Substitutions in an antibody Fv against a plant ACT-like domain

The target is a bHLH transcription factor ACT-like domain-containing protein from Miscanthus lutarioriparius.

Target sequence: MQVTVETLGVQGSFLVNVFSDKSCPGLLVSVLEAFDELGLSVLQATASCADSFRLEAVGGENVADNVDEHVVKQAVLQAVRNCSESGSEQDEE

Starting Fv, numbered sequentially along each chain: VH: EVQLVQSGAEVKKPGASVKVSCKASGYTATSYIMHWVRQAPGQGLEWMGRIIVGLGDTNYAQKFQGRVTMTRDTSISTAYMELSRLRSDDTAVYYCARLAGGYWGQGTLVTVSS VL: QSVLTQPPSVSEAPRQRVTISCSGSSSLSDDKPVHWYQQLPGKAPKLLIYYNNLRPAGVSDRFSGSKSGTSASLAISGLQSEDEADYYCAALDFSRSITVFGGGTKLTVL

In silico complex, binder last:
């Protein structure tokens, strides 16, 4: 599982890449919830959810005081961990 | 400038439904999470649910399961919350909000009275 | 269920510092970010602090947030009369994908 985050030239915007060789139900939702907790919205994104999970997203549109690449990366990593730990529960409906 | 503009106040009878709209203007985002929060007179904030507008995915507070429906129309950047089988204790101001995004609608007063 | 507890009211003199607590044993842990809102009478809530300690642009540095264990705090320094308002904490419960608000705290500046 790999998460990379880099600041784009526009302040408050981040390019986020998530790759996991195990796709789990609700993983995309969990990552989008992490964006929401940081006040980020999705400006554009591409997601693939087949045998593996891959997301490339540009998050922005909110002015964060001290949000940097590390904060965004840790939030996304936590979302992925939370989804994996709860993936044995019934979240298919 | 980003703004959330809600539909106007409504007066309803018990048993009716209400649908509140929330137009997001000034946004260029393709997805974000819209939350709905209500506040009864003299009381605190109560989370009702949220919709991920890019996906249409919803999750509701247990108290409102079966009575609330959240939808959106991305072509006009508008989210909706519909609450059915209204009762007097549903009288409240209903807000749409980007919680950590820091944008709140102006609130929509819904009064339920016989 | 009531999962976030705030004191119903706090008061303090002008120019002093006040803290408002937010606690929730099972619903507020290290991995549940906390947000803080100010609500002036008759107005919609306004974001003061998000993700534990981040301050949005335009919010005074007199406002700060912290979180430790199952407890979070909002601190307001240099109290001014315009700080009189209701204050709410909120947290996302990732395991249930729900948001919970605290009961709110009324701040009075004496």
């Amino acid at each position: 599982m790999q998460v990379t985050v880099e600041t784009l030239g526009v302040q408050g915007s981040f390019l986020v890449n998530v790759f996991s060789d195990k796709s789990c139900p609700g993983l995309l939702v969990s990552v989008l919830e992490a964006f929401d907790e940081l006040g980020l919205s999705v400006l554009q994104a591409t997601a693939s959810c087949a045998d593996s999970f891959r997301l490339e997203a540009v998050g922005g549109e909110n002015v964060a005081d001290n949000v940097d690449e590390h904060v965004v990366k840790q939030a996304v990593l936590q979302a992925v961990r939370n989804c994996s730990e709860s993936g044995s529960e019934q979240d298919e409906e | 400038e980003v703004q959330l503009v809600q539909s106007g106040a409504e007066v309803k009878k018990p048993g009716a439904s209400v649908k509140v709209s929330c137009k997001a203007s000034g946004y260029t985002a393709t997805s974000y999470i819209m939350h709905w929060v209500r506040q009864a007179p003299g009381q605190g904030l109560e989370w009702m649910g949220r919709i991920i507008v890019g996906l249409g995915d919803t999750n509701y507070a247990q108290k409102f399961q079966g009575r609330v429906t959240m939808t959106r129309d991305t072509s006009i950047s508008t989210a909706y919350m519909e609450l059915s089988r209204l009762r007097s204790d549903d009288t409240a101001v209903y807000y749409c909000a980007r919680l950590a995004g820091g944008y709140w609608g102006q609130g929509t007063l819904v009064t339920v009275s016989s | 269920q009531s999962v976030l507890t705030q004191p119903p009211s706090v008061s303090e003199a002008p120019r002093q510092r006040v803290t408002i607590s937010c606690s929730g044993s099972s619903s507020l842990s290290d991995d549940k970010p906390v947000h803080w809102y100010q609500q002036l009478p008759g107005k919609a809530p306004k974001l003061l602090i998000y993700y534990n300690n981040l301050r949005p642009a335009g919010v005074s540095d007199r406002f700060s947030g912290s979180k430790s264990g199952t407890s979070a705090s909002l601190a307001i320094s240099g109290l001014q009369s315009e700080d009189e308002a209701d204050y709410y904490c909120a947290a996302l419960d990732f395991s249930r994908s729900i948001t919970v608000f605290g009961g709110g705290t009324k701040l009075t500046v004496l």

Every structure and binding outcome here is a computational prediction, not a measurement.

1. Does binding get worse or better with light-chain Y51→E? Prediction: Much worse, most likely. In CDR-L2, Y51 rests against target E37, L38 and A75, bridging two helices. The mutant has no reliable docked position. Glutamate probably cannot replace the ring's packing, and its charge may also repel E37.

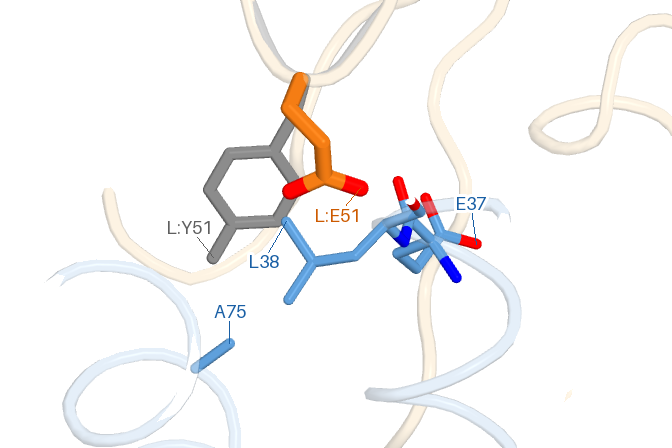
Light-chain Y51→E overlaid on the earlier pose near target E37, L38 and A75, with the old side chain gray, the new one orange and target residues blue. The close-ups each come from a single predicted structure, whose polar contacts are dashed; the description keeps to bonds found in a majority of the models.

2. Assume light-chain H35→E and F94→H are introduced. Does binding drop? Prediction: Yes, it is expected to drop sharply. H35 in CDR-L1 hydrogen-bonds to and packs against target E37, while F94 in CDR-L3 grazes target E33, A34, E37 and N82. The mutant cannot be placed with confidence. An acid facing E37 is a plausible cause, though neither substitution is tested alone.

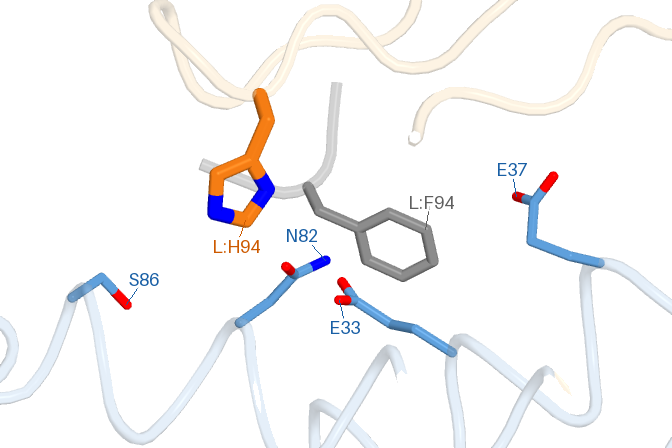
Light-chain F94→H overlaid on the earlier pose near target E33, E37, N82 and S86.

3. Are heavy-chain T30→S and light-chain Y51→R bad news for binding? Prediction: Yes, very bad news. T30 in CDR-H1 hydrogen-bonds to the backbone of target V42, in a strand. Serine keeps a hydroxyl, so losing the Y51 ring seems the likelier reason that no convincing complex forms, even with a positive charge offered to target E37.

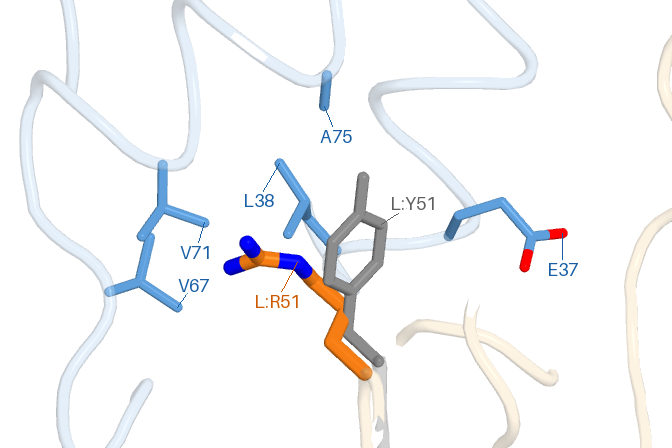
Light-chain Y51→R overlaid on the earlier pose near target E37, L38, V67, V71 and A75.

4. With heavy-chain S31→M and R50→Y plus light-chain Y51→V, is binding tightened or loosened? Prediction: Greatly loosened, by the look of it. S31 packs on target V42 and pairs with its backbone, and R50 in CDR-H2 forms a salt bridge with target E33. Tyrosine cannot supply that charge, and valine lacks the reach of Y51. The docking becomes uncertain, and the blame cannot be divided.

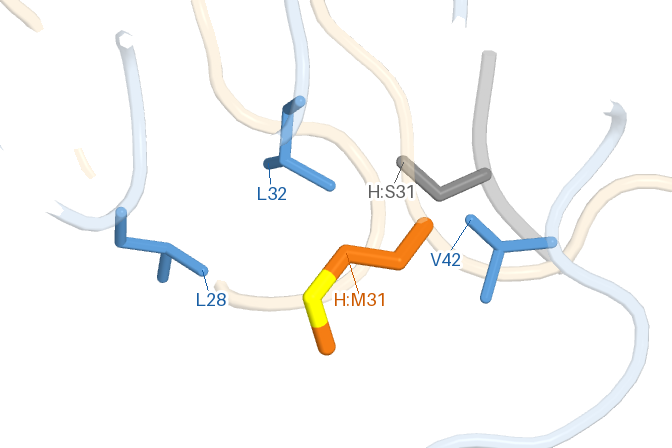
Heavy-chain S31→M near target L28, L32 and V42.

5. Do heavy-chain S31→D and L55→D make the Fv bind better? Prediction: No, it binds far worse in the model, with no dependable pose. S31 lies against target V42, and L55 in CDR-H2 covers target L28 and L32. Both aspartates would face hydrophobic side chains, which probably cannot compensate for stripping water from a charge.

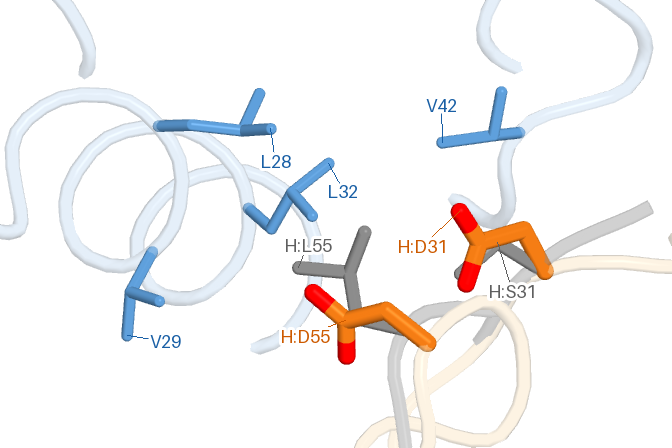
Heavy-chain S31→D and L55→D overlaid on the earlier pose near target L28, V29, L32 and V42.

6. Does binding get worse or better with heavy-chain R98→G? Prediction: Much worse, most likely. R98 in CDR-H3 forms a salt bridge with target D36. Glycine removes the side chain and may make the loop more flexible, and the complex is no longer confidently modelled. Since this substitution comes alone, the arginine appears to be an anchor.

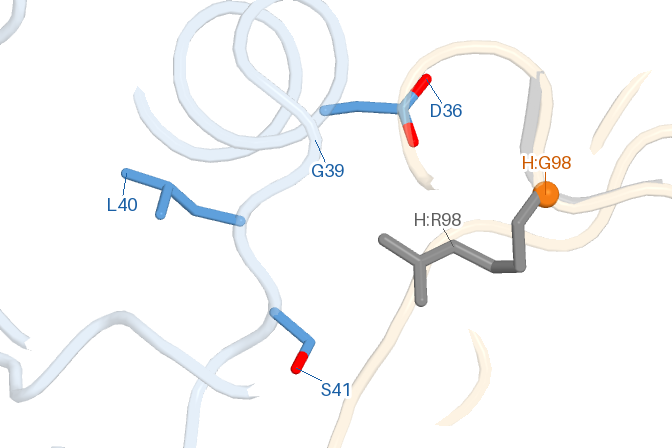
Heavy-chain R98→G overlaid on the earlier pose near target D36, G39, L40 and S41.

7. Assume heavy-chain S31→N and D57→L are introduced with light-chain Y51→D. Does binding drop? Prediction: Yes, a steep drop is expected. S31 sits on target V42, whereas D57 in CDR-H2 only brushes target V29. No trustworthy pose emerges. Replacing Y51 with an acid may be enough to explain this, as in mutant 1, so little is learned about the heavy-chain pair.

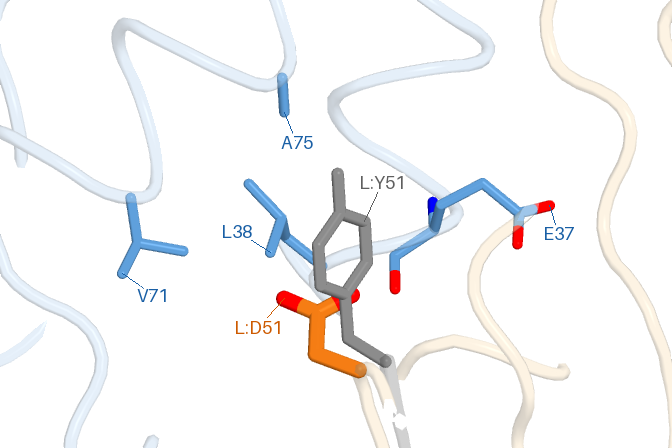
Light-chain Y51→D overlaid on the earlier pose near target E37, L38, V71 and A75.

8. Are heavy-chain I33→L and light-chain S29→D bad news for binding? Prediction: No, they are good news. In CDR-H1, leucine packs against target E33 and D36 just as isoleucine does, and light-chain position 29 has no lasting target contact before or after. The pose shifts, but the contacts at these two positions do not explain the gain. Both substitutions are carried forward in what is now the current lead.

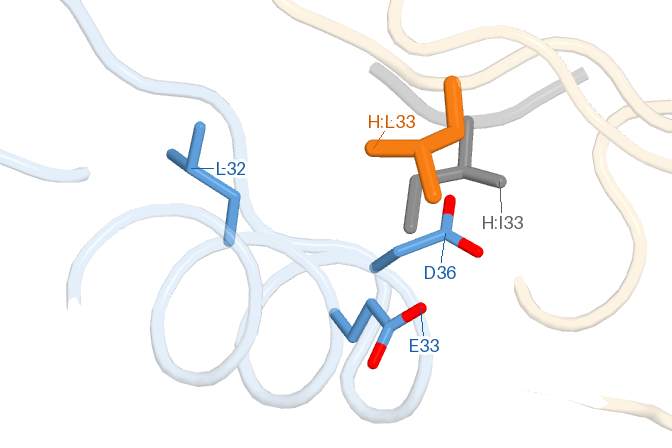
Heavy-chain I33→L near target L32, E33 and D36.

9. With heavy-chain Y32→R plus light-chain Y51→W and P56→H, is binding tightened or loosened? Prediction: Greatly loosened, it seems. In the current lead, Y51 adds a hydrogen bond to target Q78, P56 in CDR-L2 rests on target N62, and Y32 in CDR-H1 skims target S41. The mutant finds no secure placement. Tryptophan is aromatic but larger and without a hydroxyl, so it may fit poorly, although the other substitutions could contribute.

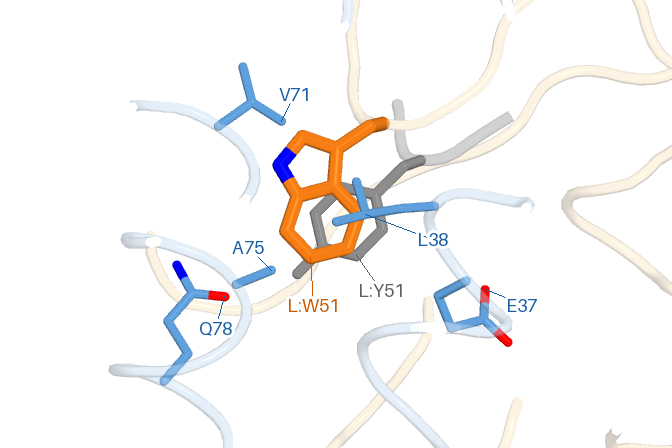
Light-chain Y51→W near target E37, L38, V71, A75 and Q78.

10. Do heavy-chain R50→S and Y103→R with light-chain S95→P make the Fv bind better? Prediction: No, computed binding is far worse, and the pose is unresolved. Y103 in CDR-H3 only grazes target E61 and N62, and S95 makes no steady contact. The clearest loss is the R50 salt bridge to target E33, though proline could also distort CDR-L3.

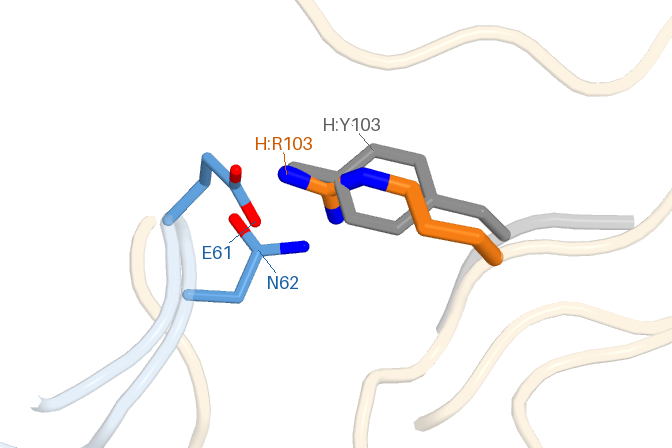
Heavy-chain Y103→R overlaid on the earlier pose near target E61 and N62.

11. Does binding get worse or better with heavy-chain L33→Y and R50→Q plus light-chain Y50→R? Prediction: Much worse, most likely. L33 packs on target E33 and D36, and R50 pairs with E33. Y50, a framework residue, lies on target L38 and A64 and hydrogen-bonds to the A64 backbone. The mutant adds bulk, removes a charge partner and gives up a ring, any of which might explain its lack of a credible pose.

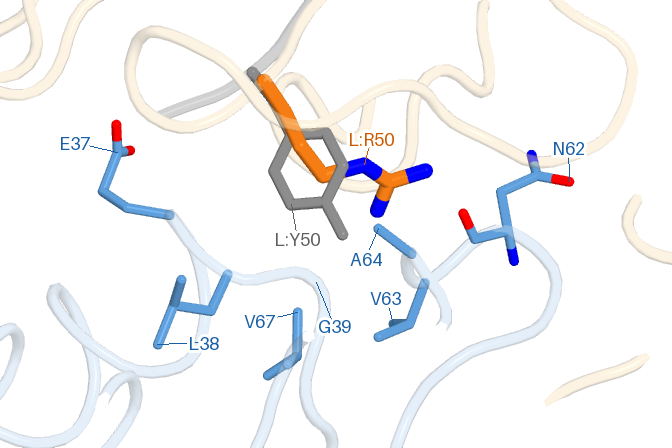
Light-chain Y50→R overlaid on the earlier pose near target E37, L38, G39, N62, V63, A64 and V67.

12. Assume heavy-chain Y32→S and light-chain Y51→R are introduced. Does binding drop? Prediction: Yes, it is expected to drop a long way. The Fv adopts a different pose, with position 32 brushing target D36 instead of S41. R51 packs on target E37, forms a salt bridge with it and hydrogen-bonds to target N82, but the tyrosine's contacts with L38, A75 and Q78 are gone. The new polar bonds apparently cannot make up for the original fit.

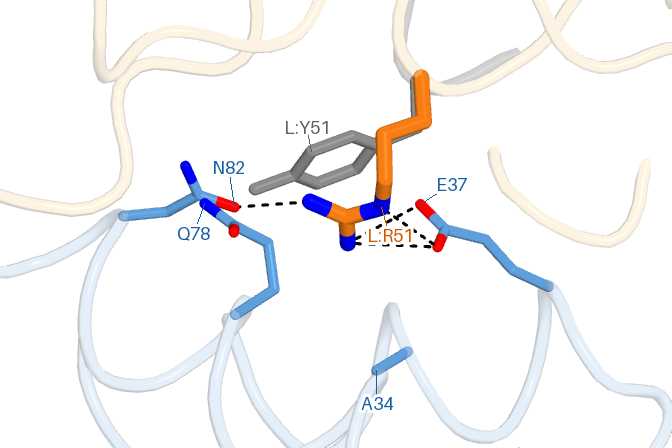
Light-chain Y51→R, with the old binder laid onto the new pose, near target A34, E37, Q78 and N82.

13. Is light-chain F94→M bad news for binding? Prediction: No, it is good news. In the current lead, F94 packs against target E33, A34 and E37, whereas methionine keeps only A34. A flexible hydrophobic side chain may settle more easily against this helix, but the contacts alone do not account for the improvement. This mutant becomes the current lead.

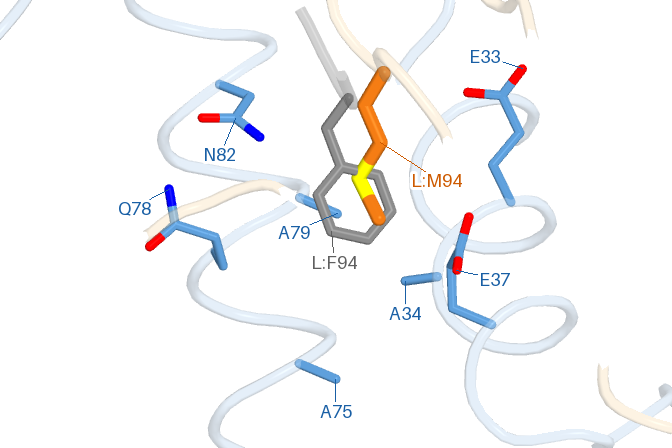
Light-chain F94→M near target E33, A34, E37, A75, Q78, A79 and N82.

14. With heavy-chain G101→N plus light-chain L92→H and M94→F, is binding tightened or loosened? Prediction: Tightened, by the look of it. In CDR-H3, G101 hardly reaches target G39, but asparagine packs against it and hydrogen-bonds to its backbone. In CDR-L3, H92 keeps leucine's packing on target E37 and adds a hydrogen bond to target E33. The restored F94 spreads from A34 to E33, E37, Q78 and A79, spanning two target helices. No single substitution can take the credit, and all three pass into the current lead.

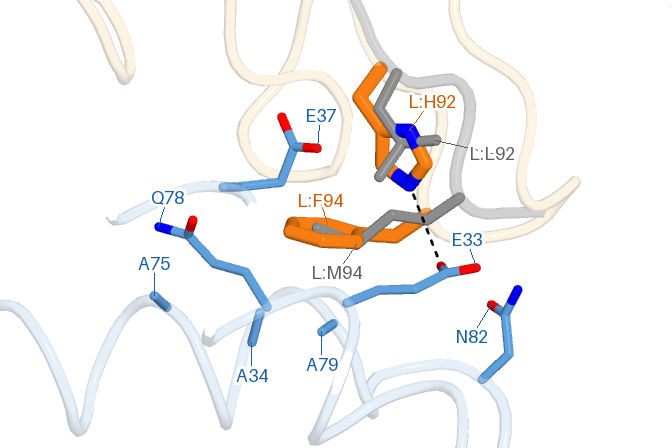
Light-chain M94→F and L92→H near target E33, A34, E37, A75, Q78, A79 and N82.

15. Does heavy-chain L33→Y make the Fv bind better? Prediction: No, it binds far worse in the model. L33 now nestles against target L32, E33 and D36, and with tyrosine there the docking is unreliable. A site that accepts isoleucine and leucine is probably too tight for the ring, which could also explain mutant 11.

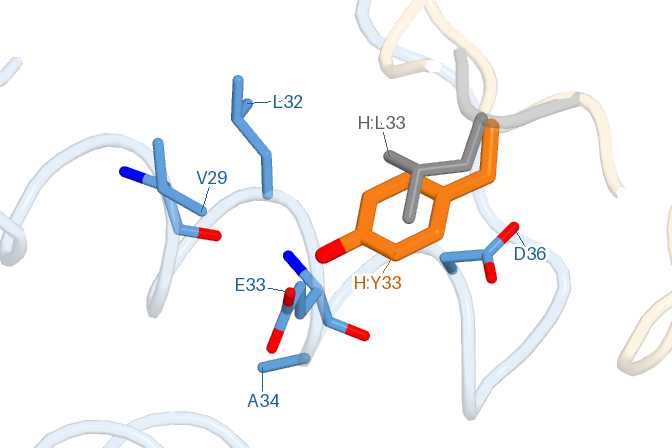
Heavy-chain L33→Y overlaid on the earlier pose near target V29, L32, E33, A34 and D36.

16. Does binding get worse or better with heavy-chain Y27→L? Prediction: Most likely neither. Y27 in CDR-H1 makes only glancing contact with target S41 and E61, and leucine still brushes E61. The ring seems to contribute little at this edge of the interface. The current lead is unchanged.

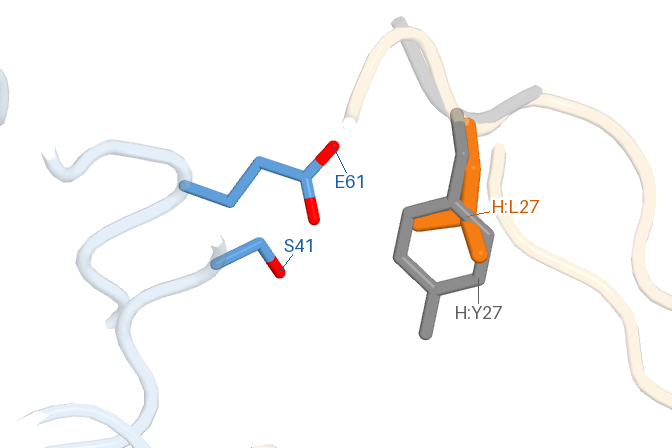
Heavy-chain Y27→L near target S41 and E61.

17. Assume heavy-chain H35→Y is introduced with light-chain Y50→N and S95→G. Does binding drop? Prediction: Yes, it is expected to drop. Y35 keeps histidine's hydrogen bond to target D36, packs against it and also bonds to target E37. N50 trades packing on target L38 and A64 for a hydrogen bond to the L38 backbone, while position 95 still just grazes target N82. Elsewhere, light-chain A57 gains a backbone bond to target V63, but heavy-chain S31 loses its backbone bond to V42, and heavy-chain L33 and I52 leave target L32. These losses seem to outweigh the new hydrogen bonds.

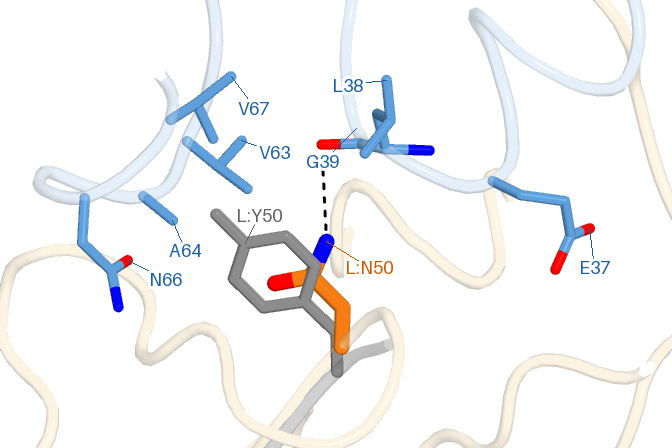
Light-chain Y50→N near target E37, L38, G39, V63, A64, N66 and V67.

18. Is heavy-chain T28→Y bad news for binding? Prediction: No, neither good nor bad. T28 in CDR-H1 hydrogen-bonds to target E61, in a loop. Tyrosine only skims E61 and L43, while neighboring heavy-chain Y27 now packs on E61, perhaps offsetting the lost bond. The current lead keeps T28.

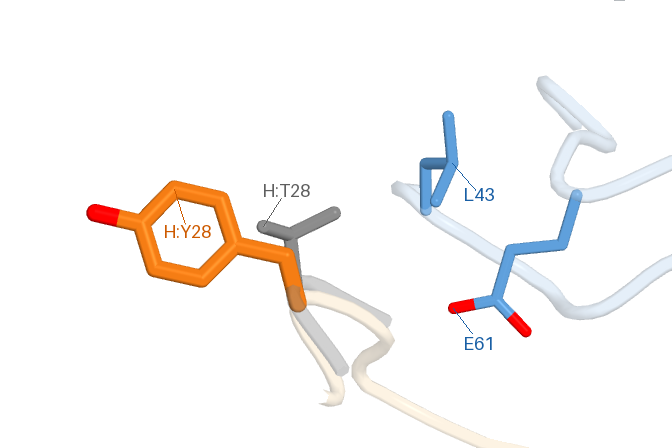
Heavy-chain T28→Y near target L43 and E61.

The best design overall is mutant 14, with a confidently modelled interface and predicted binding far better than that of the starting Fv. It carries heavy-chain I33→L and G101→N and light-chain S29→D and L92→H, with light-chain position 94 back at phenylalanine.

Final sequence: VH: EVQLVQSGAEVKKPGASVKVSCKASGYTATSYLMHWVRQAPGQGLEWMGRIIVGLGDTNYAQKFQGRVTMTRDTSISTAYMELSRLRSDDTAVYYCARLANGYWGQGTLVTVSS VL: QSVLTQPPSVSEAPRQRVTISCSGSSSLDDDKPVHWYQQLPGKAPKLLIYYNNLRPAGVSDRFSGSKSGTSASLAISGLQSEDEADYYCAAHDFSRSITVFGGGTKLTVL

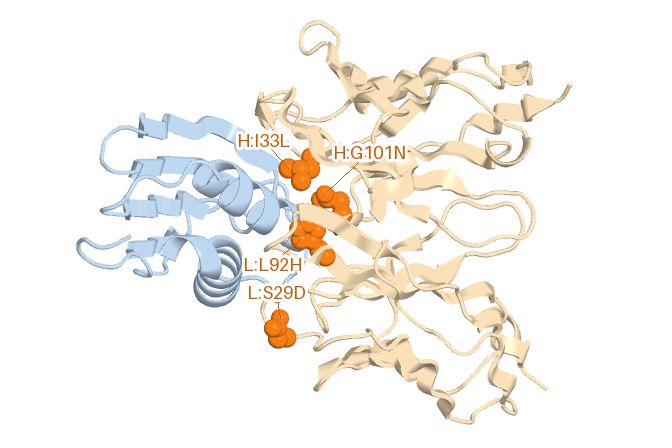
The whole final complex, with the target pale blue, the binder pale orange and side chains that differ from the start shown as orange spheres.

The predictions favor a binder that meets the target's acidic helix with positive charges and hydrogen-bond donors. Heavy-chain R98 and H35 engage D36, heavy-chain R50 and light-chain H92 and S97 engage E33, and light-chain H35 engages E37. R98 has the most direct support, since the others are either untested or changed only in combination.

Around this polar core, the models favor close-fitting nonpolar and aromatic side chains. Heavy-chain L33, I52 and L55 cover the patch formed by target L28, V29 and L32. Light-chain Y50 and Y51 cover target L38, A64 and A75, and every mutant lacking Y51 is predicted to bind far worse. Light-chain position 94 suits methionine or phenylalanine, apparently depending on its neighbors. Small hydroxyl-bearing residues at heavy-chain 30 and 31 pair with the V42 backbone, and asparagine at heavy-chain 101 reaches the G39 backbone, while heavy-chain 27 and 28 tolerate the changes tried.

The predictions argue against removing either arginine, placing acids beside target E37 or the hydrophobic patch, putting tyrosine at heavy-chain 33, and trading the light-chain tyrosines' packing for new polar bonds.